Biochemist: What are we starting from?

Structural biologist: A nanobody against Synaptojanin-2-binding protein, with both chains numbered sequentially rather than by an antibody scheme. All structures and binding effects here are predictions, not laboratory measurements.

Target: MNGDVRYLSEEVEIQLKRGPTGLGFNIVGGIDQLYISKDAAIIVTKIKPDGAAHTDGRLQEGDKILKINEHDLRNITHQQAVELFRNAGDDVTLTILQQVGVVSGCK

Starting nanobody: QVQLQESGGGLVQAGGSLRLSCAASGNTLDDDPAGWYRQAPGKERELVAGIILVRLIDYADSVKGRFTISRDNAKNTVYLQMNSLKPEDTAVYYCAVILYVELYPSGSYTYWGQGTQVTVSS

Backbone model:
Amino acid sequence: MNGDVRYLSEEVEIQLKRGPTGLGFNIVGGIDQLYISKDAAIIVTKIKPDGAAHTDGRLQEGDKILKINEHDLRNITHQQAVELFRNAGDDVTLTILQQVGVVSGCK
Amino acid sequence: QVQLQESGGGLVQAGGSLRLSCAASGNTLDDDPAGWYRQAPGKERELVAGIILVRLIDYADSVKGRFTISRDNAKNTVYLQMNSLKPEDTAVYYCAVILYVELYPSGSYTYWGQGTQVTVSS
């Protein structure tokens, strides 16, 4: 076994119910916010303690959000993404790309 | 409200090293996204290195393996260690931080430092 380690990513769909403080997480990214990440992905950063996302428990900091409800989040601005989250309603489906494990091996 | 001050720039020979520091005041940086950017004369500002969370670090292809971004929350400071410097690394280097206006979810602002000059001679 060598030191070759790779991360597994899985596409996961989660359903959240909006609470009194919203969905309970912050995002960074978008095509106009490449200043921090060059891939323009919408990335979960802060998860509010005891908020909707925290209580559900599946969303993690660093997860990439690919879709909200029927809306694809590729190639949109940061503010457009924020508005989609704000206008998504009370029952929200997120499609996320999540790093879920570590694989040691040779491919 | 946050104020960012870069330091550590200067003149260095090719192959040398510099460590840039970005000290924040007026607000605590904790796990807020931060990055280093550079702008050479006549060119657009470009990302050099970004750190979103402790483990989400990204680098421009031209600096991978030579530059390392890090942070020290006790000192409220973000660093850029620059090794094996090349003349094409000559630029003004800017620190940036993303702070949120509202939370969960909300829009954000990018705050910039004044910049520090790095000059790499042949």

The nanobody's CDR3 lies along the target strand containing Asn26 and reaches helix residue His78. CDR2 and framework residues cover the target's Tyr35 to Lys38 loop and nearby Ile43.

Biochemist: The first trial changes Tyr100 to Leu and Leu103 to Arg. The tyrosine contacts target Asn26, Val28, Thr45 and Lys46; the leucine grazes Asn26. Is predicted binding stronger or weaker?

Structural biologist: Neither; about equal, so the start remains the current lead. Leu100 keeps Asn26 and Lys46 but loses Val28 and the Thr45 hydrogen bond, suggesting tyrosine is dispensable.

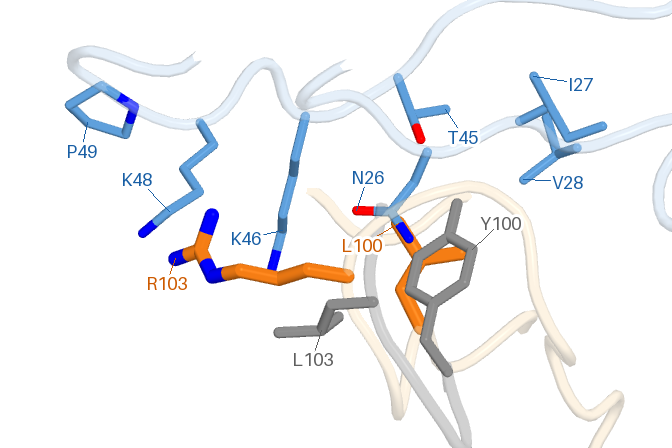
Tyr100 to Leu and Leu103 to Arg near target Asn26 and Lys46, with old side chains gray, new ones orange and target residues blue. Only one of the repeated predictions is pictured each time, with dashes for its possible hydrogen bonds; a bond that most other predictions lack is treated as absent in the text.

Biochemist: Next come Asp31 to Ala, Asp32 to Tyr, Leu103 to Asn and Tyr104 to Trp. Asp32 pairs with target Lys46, while Tyr104 covers target Gly24 to Asn26 and Lys48. Does this outperform the current lead computationally?

Structural biologist: No, it is on par. The salt bridge disappears, but Trp104 covers the same patch plus Lys46, perhaps compensating.

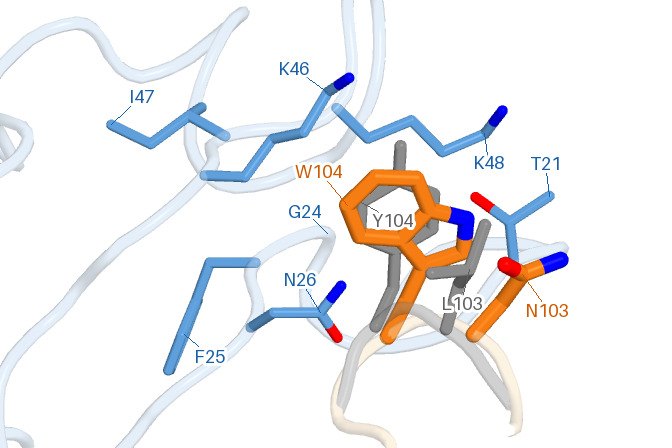
Tyr104 to Trp and Leu103 to Asn near target Phe25 and Lys48.

Biochemist: Ala34 to Met and Gly107 to Tyr? Ala34 brushes target Ile36, and Gly107 target His78 and Val82. Beneficial, detrimental or neutral?

Structural biologist: Predicted neutral. Tyr107 rests against Val82 and hydrogen-bonds to target Arg86, yet these added contacts bring no evident gain.

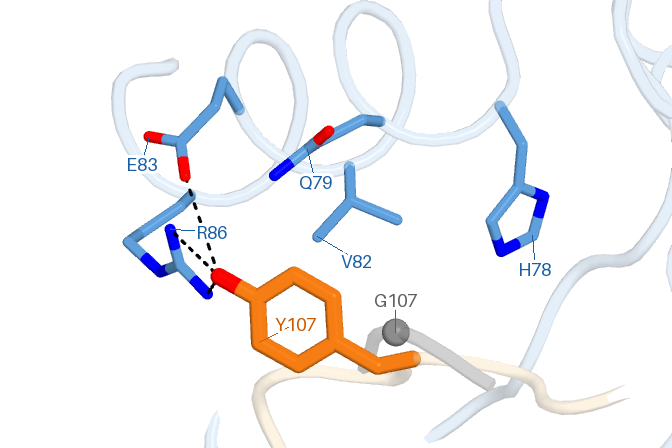
Gly107 to Tyr near target Val82 and Arg86.

Biochemist: Ile52 sits against target Ile36 and Ile43, and Ser108 hydrogen-bonds to target Gln33 and His78. Do Ile52 to Lys and Ser108 to Tyr compromise recognition?

Structural biologist: Yes, predicted recognition suffers, and no reliable binding arrangement emerges. A charge among hydrophobic residues or a ring in a small polar site could be responsible.

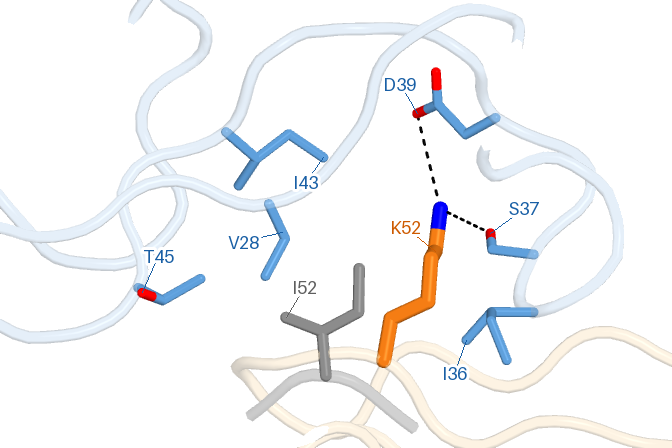
Ile52 to Lys near target Ile36 and Ile43.

Biochemist: Now Leu53 to Asn, Asp58 to Ile, Tyr59 to Glu and Leu103 to His. Leu53 touches target Glu61; Asp58 and Tyr59 hydrogen-bond to target Lys38. Likely to hurt?

Structural biologist: Yes, predicted binding weakens, and the nanobody's placement is uncertain. Isoleucine cannot make aspartate's side-chain hydrogen bond, though any of these substitutions might contribute.

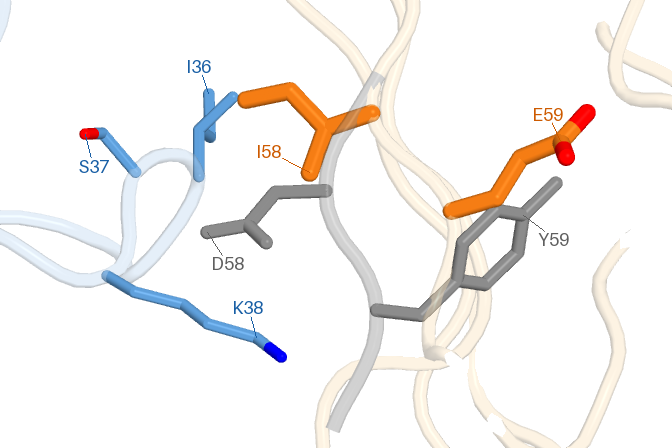
Asp58 to Ile and Tyr59 to Glu near target Lys38.

Biochemist: Leu53 to Gln and Tyr104 to Ile alter those contacts with target Glu61 and the Asn26 strand. Stronger or weaker?

Structural biologist: About equal in the prediction. Gln53 hydrogen-bonds to Glu61, possibly offsetting Ile104's much lighter contact with the strand.

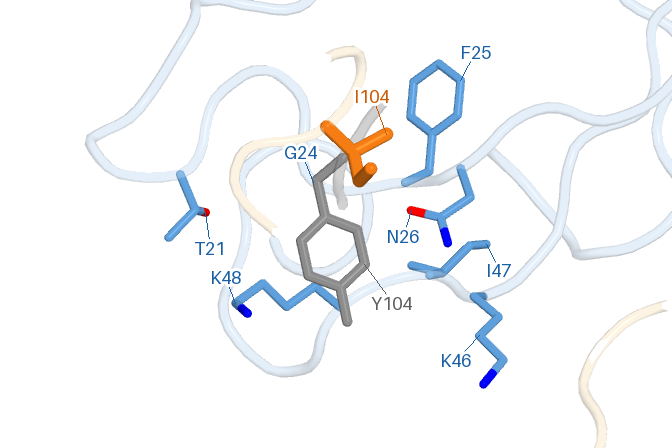
Tyr104 to Ile near target Phe25 and Asn26.

Biochemist: Consider Leu99 to Arg, Tyr100 to His, Glu102 to Asp and Gly107 to Asp. Only Tyr100 has substantial contacts, around target Asn26 and Thr45. Does this beat the current lead?

Structural biologist: Yes, it is predicted to, and becomes the current lead. His100 and the nanobody's Ser106 gain hydrogen bonds to target Ile27 and Asn26 respectively, while Asp107 approaches target Arg86. Better pairing along the strand may help, but no substitution is isolated.

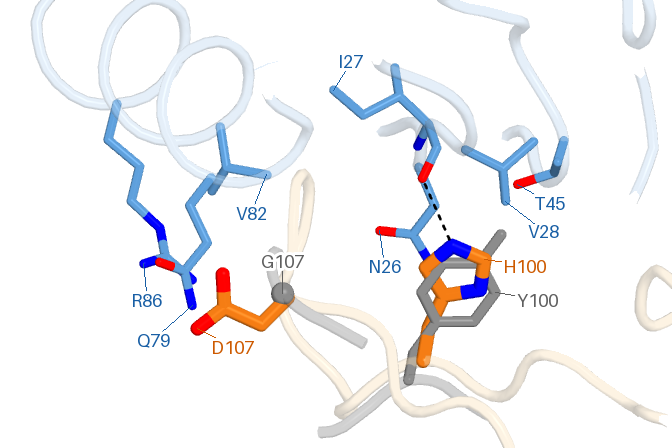
Tyr100 to His and Gly107 to Asp near target Ile27 and Arg86.

Biochemist: How would you label Tyr104 to Gln with Pro105 to Arg? Tyr104 covers the target strand, and Pro105 meets target Phe85.

Structural biologist: Predicted detrimental. Gln104 makes only glancing contacts, Arg105 holds none, and Ser106 loses its bonds to target Asn26. Removing both rings probably unsettles the loop.

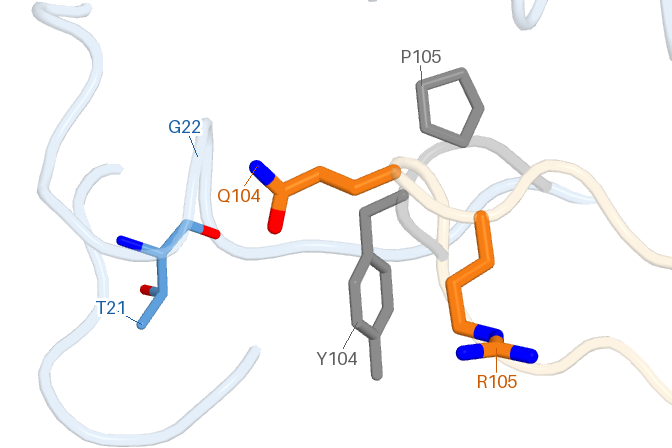
Tyr104 to Gln and Pro105 to Arg near target Thr21 and Gly22, with the old binder overlaid on the new pose.

Biochemist: Arg55 hydrogen-bonds to target Glu61's backbone, and Ser106 to target Asn26. Do Arg55 to Ser and Ser106 to Pro compromise recognition?

Structural biologist: No, predicted recognition improves, making this the current lead. The nanobody shifts: Ser55 makes no lasting contact, Pro106 nestles against target Asn26, Ile27 and Phe85, and Asp102's backbone bonds to Asn26. Proline may stiffen the loop while filling a hydrophobic spot.

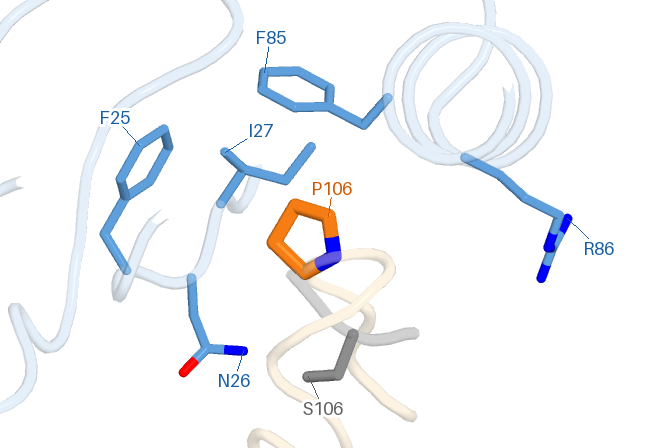
Ser106 to Pro near target Ile27 and Phe85.

Biochemist: Next are Ile52 to Leu, His100 to Phe, Leu103 to Ala and Ser108 to Tyr. Ile52 touches target Ile36, and Leu103 now meets target Thr21, Phe25 and Lys48. His100 bonds to target Thr45, Ser108 to Gln33 and His78. Likely to hurt?

Structural biologist: Yes, predicted binding falls sharply, with no dependable placement. Tyr108 has now appeared in both this and an earlier weakened design, suggesting crowding, although lost packing or hydrogen bonding could also matter.

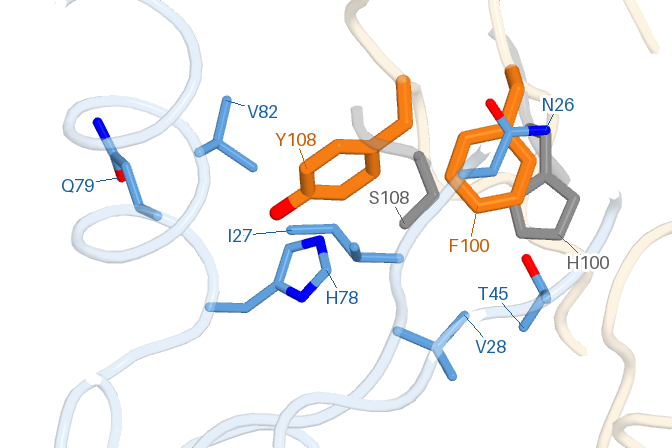
His100 to Phe and Ser108 to Tyr near target Thr45 and His78.

Biochemist: Val54 to Pro and Asp102 to Asn? Val54 has no steady contact, and Asp102's backbone bonds to target Asn26. Stronger or weaker?

Structural biologist: Predicted stronger, so both carry into the current lead. Their own contacts are unchanged and don't explain it. Elsewhere, Leu47 gains target Ile36, Leu53 gains target Thr45, and Lys64 no longer sits near the like-charged target Lys38.

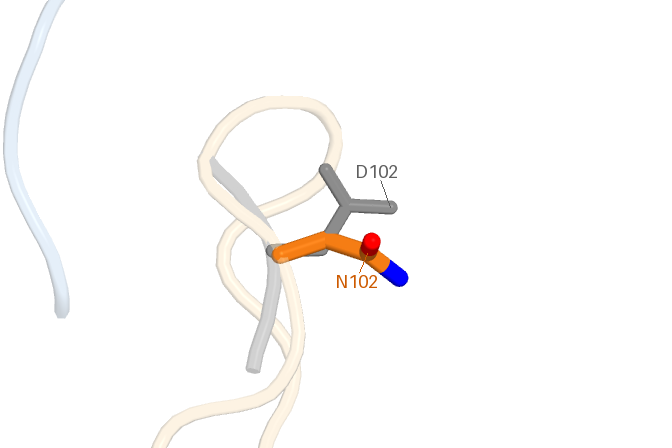
Asp102 to Asn, with no target residue close enough to draw.

Biochemist: Tyr59 now skims target Ile36, while His100 contacts target Asn26 and Thr45. Does Tyr59 to Leu with His100 to Ser outperform the current lead?

Structural biologist: No, it is predicted to underperform badly. Ser100 hydrogen-bonds to Asn26 but loses the packing there and the Thr45 bond. Leu59 loses contact, and Ile52 leaves target Ile43. Serine may be too small, though Leu59 could share the blame.

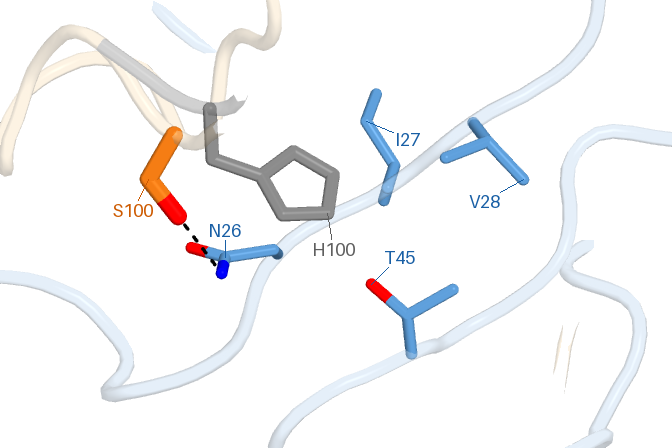
His100 to Ser near target Asn26 and Thr45.

Biochemist: Your label for Ala34 to Tyr with Tyr59 to Ile? They lightly touch target Leu34 and Ile36, respectively.

Structural biologist: Detrimental in the prediction. Neither replacement holds a contact, while Pro33 loses target Val28 and Leu53 loses target Thr45. Every trial replacing Tyr59 has fared worse, hinting at a supporting role, but it never changes alone.

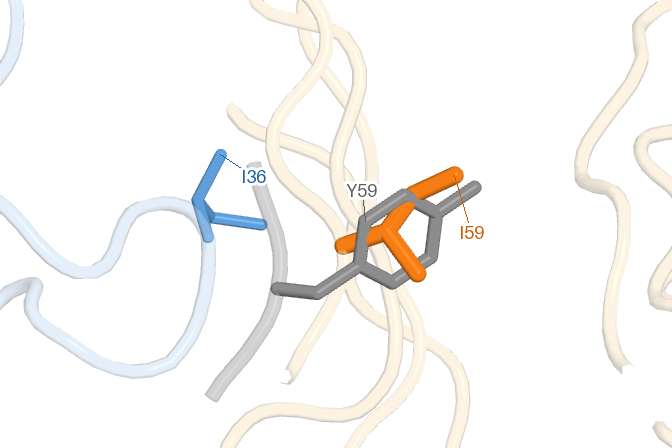
Tyr59 to Ile near target Ile36.

Biochemist: Leu103 lies against target Thr21, Phe25 and Lys48; Ser108 bonds to target Gln33 and His78. Do Leu103 to Phe and Ser108 to Thr compromise recognition?

Structural biologist: No, predicted recognition is essentially unaffected, and the current lead stays. Thr108's hydroxyl keeps both bonds. Phe103 spreads along the strand, perhaps balanced by Pro105 and Asp107 leaving target Val82.

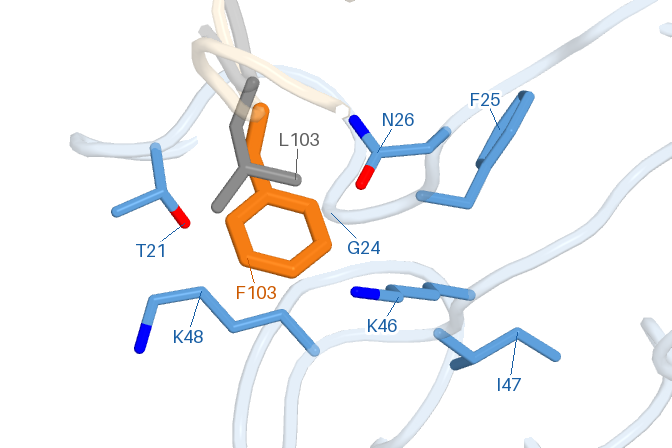
Leu103 to Phe near target Phe25 and Lys48.

Biochemist: Ile98 rests on target Gln33 and Leu34; Tyr104 now hydrogen-bonds to target Arg18 and touches Gly22. Are Ile98 to Arg and Tyr104 to Gly likely to hurt?

Structural biologist: Yes, the predicted loss is large, with no trustworthy arrangement. Arginine may bury a charge, while glycine removes a side chain and could loosen the loop.

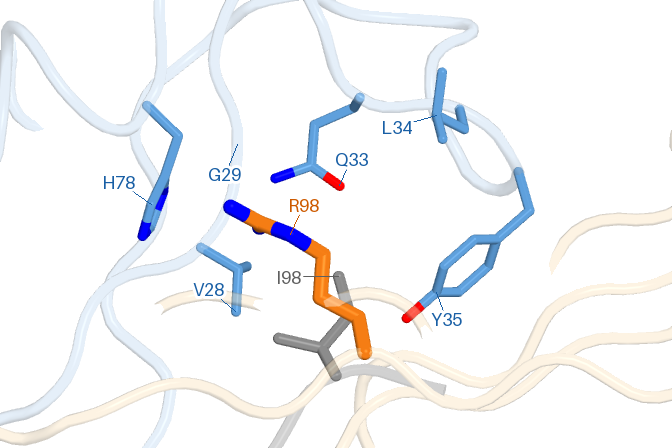
Ile98 to Arg near target Gln33 and Leu34.

Biochemist: Take Pro33 to Ile, Ile51 to Trp, Leu56 to Val and Pro106 to Phe. In order, they touch target Val28, Leu34 (lightly), Ile43 and the Ile27 and Phe85 patch. Stronger or weaker?

Structural biologist: Predicted far weaker, without a convincing placement. All remain hydrophobic, so altered shape or lost proline rigidity seems a plausible cause.

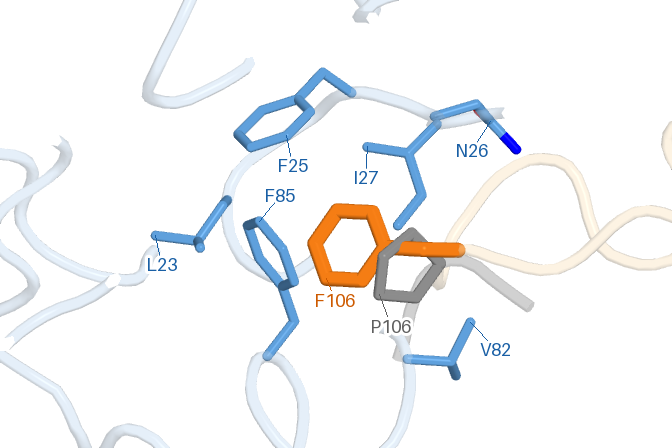
Pro106 to Phe near target Ile27 and Phe85.

Biochemist: Which design comes out best?

Structural biologist: The current lead, carrying Pro54, Ser55, Arg99, His100, Asn102, Pro106 and Asp107. It is predicted to bind far better than the start, with moderate confidence in its interface.

Final nanobody: QVQLQESGGGLVQAGGSLRLSCAASGNTLDDDPAGWYRQAPGKERELVAGIILPSLIDYADSVKGRFTISRDNAKNTVYLQMNSLKPEDTAVYYCAVIRHVNLYPPDSYTYWGQGTQVTVSS

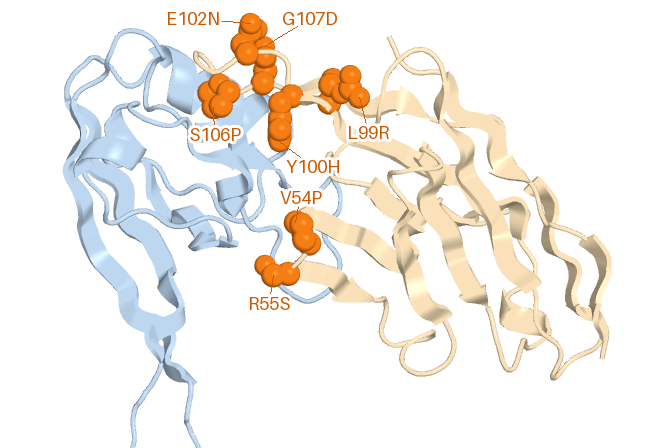
The final complex, with target pale blue, nanobody pale orange and substituted side chains as orange spheres.

Biochemist: What does this target want?

Structural biologist: The predictions favor a CDR3 fitted along target Asn26, with His100 bonding to target Thr45, position 102 offering a backbone hydrogen bond, and compact Pro106 against target Ile27 and Phe85. Leucine or phenylalanine suits 103, a sizeable side chain suits 104, and a small hydroxyl at 108 reaches target Gln33 and His78. The nanobody's Pro33, Leu47, Ile52, Leu56 and Ile98 supply hydrophobic contact around target Val28, Leu34 and Ile43.

Since substitutions came in groups, the warnings are tentative. The predictions favor keeping Tyr59 and the prolines, and avoiding positive charge at 52 or 98, a bulky ring at 108, and very small residues at 100, 103 or 104.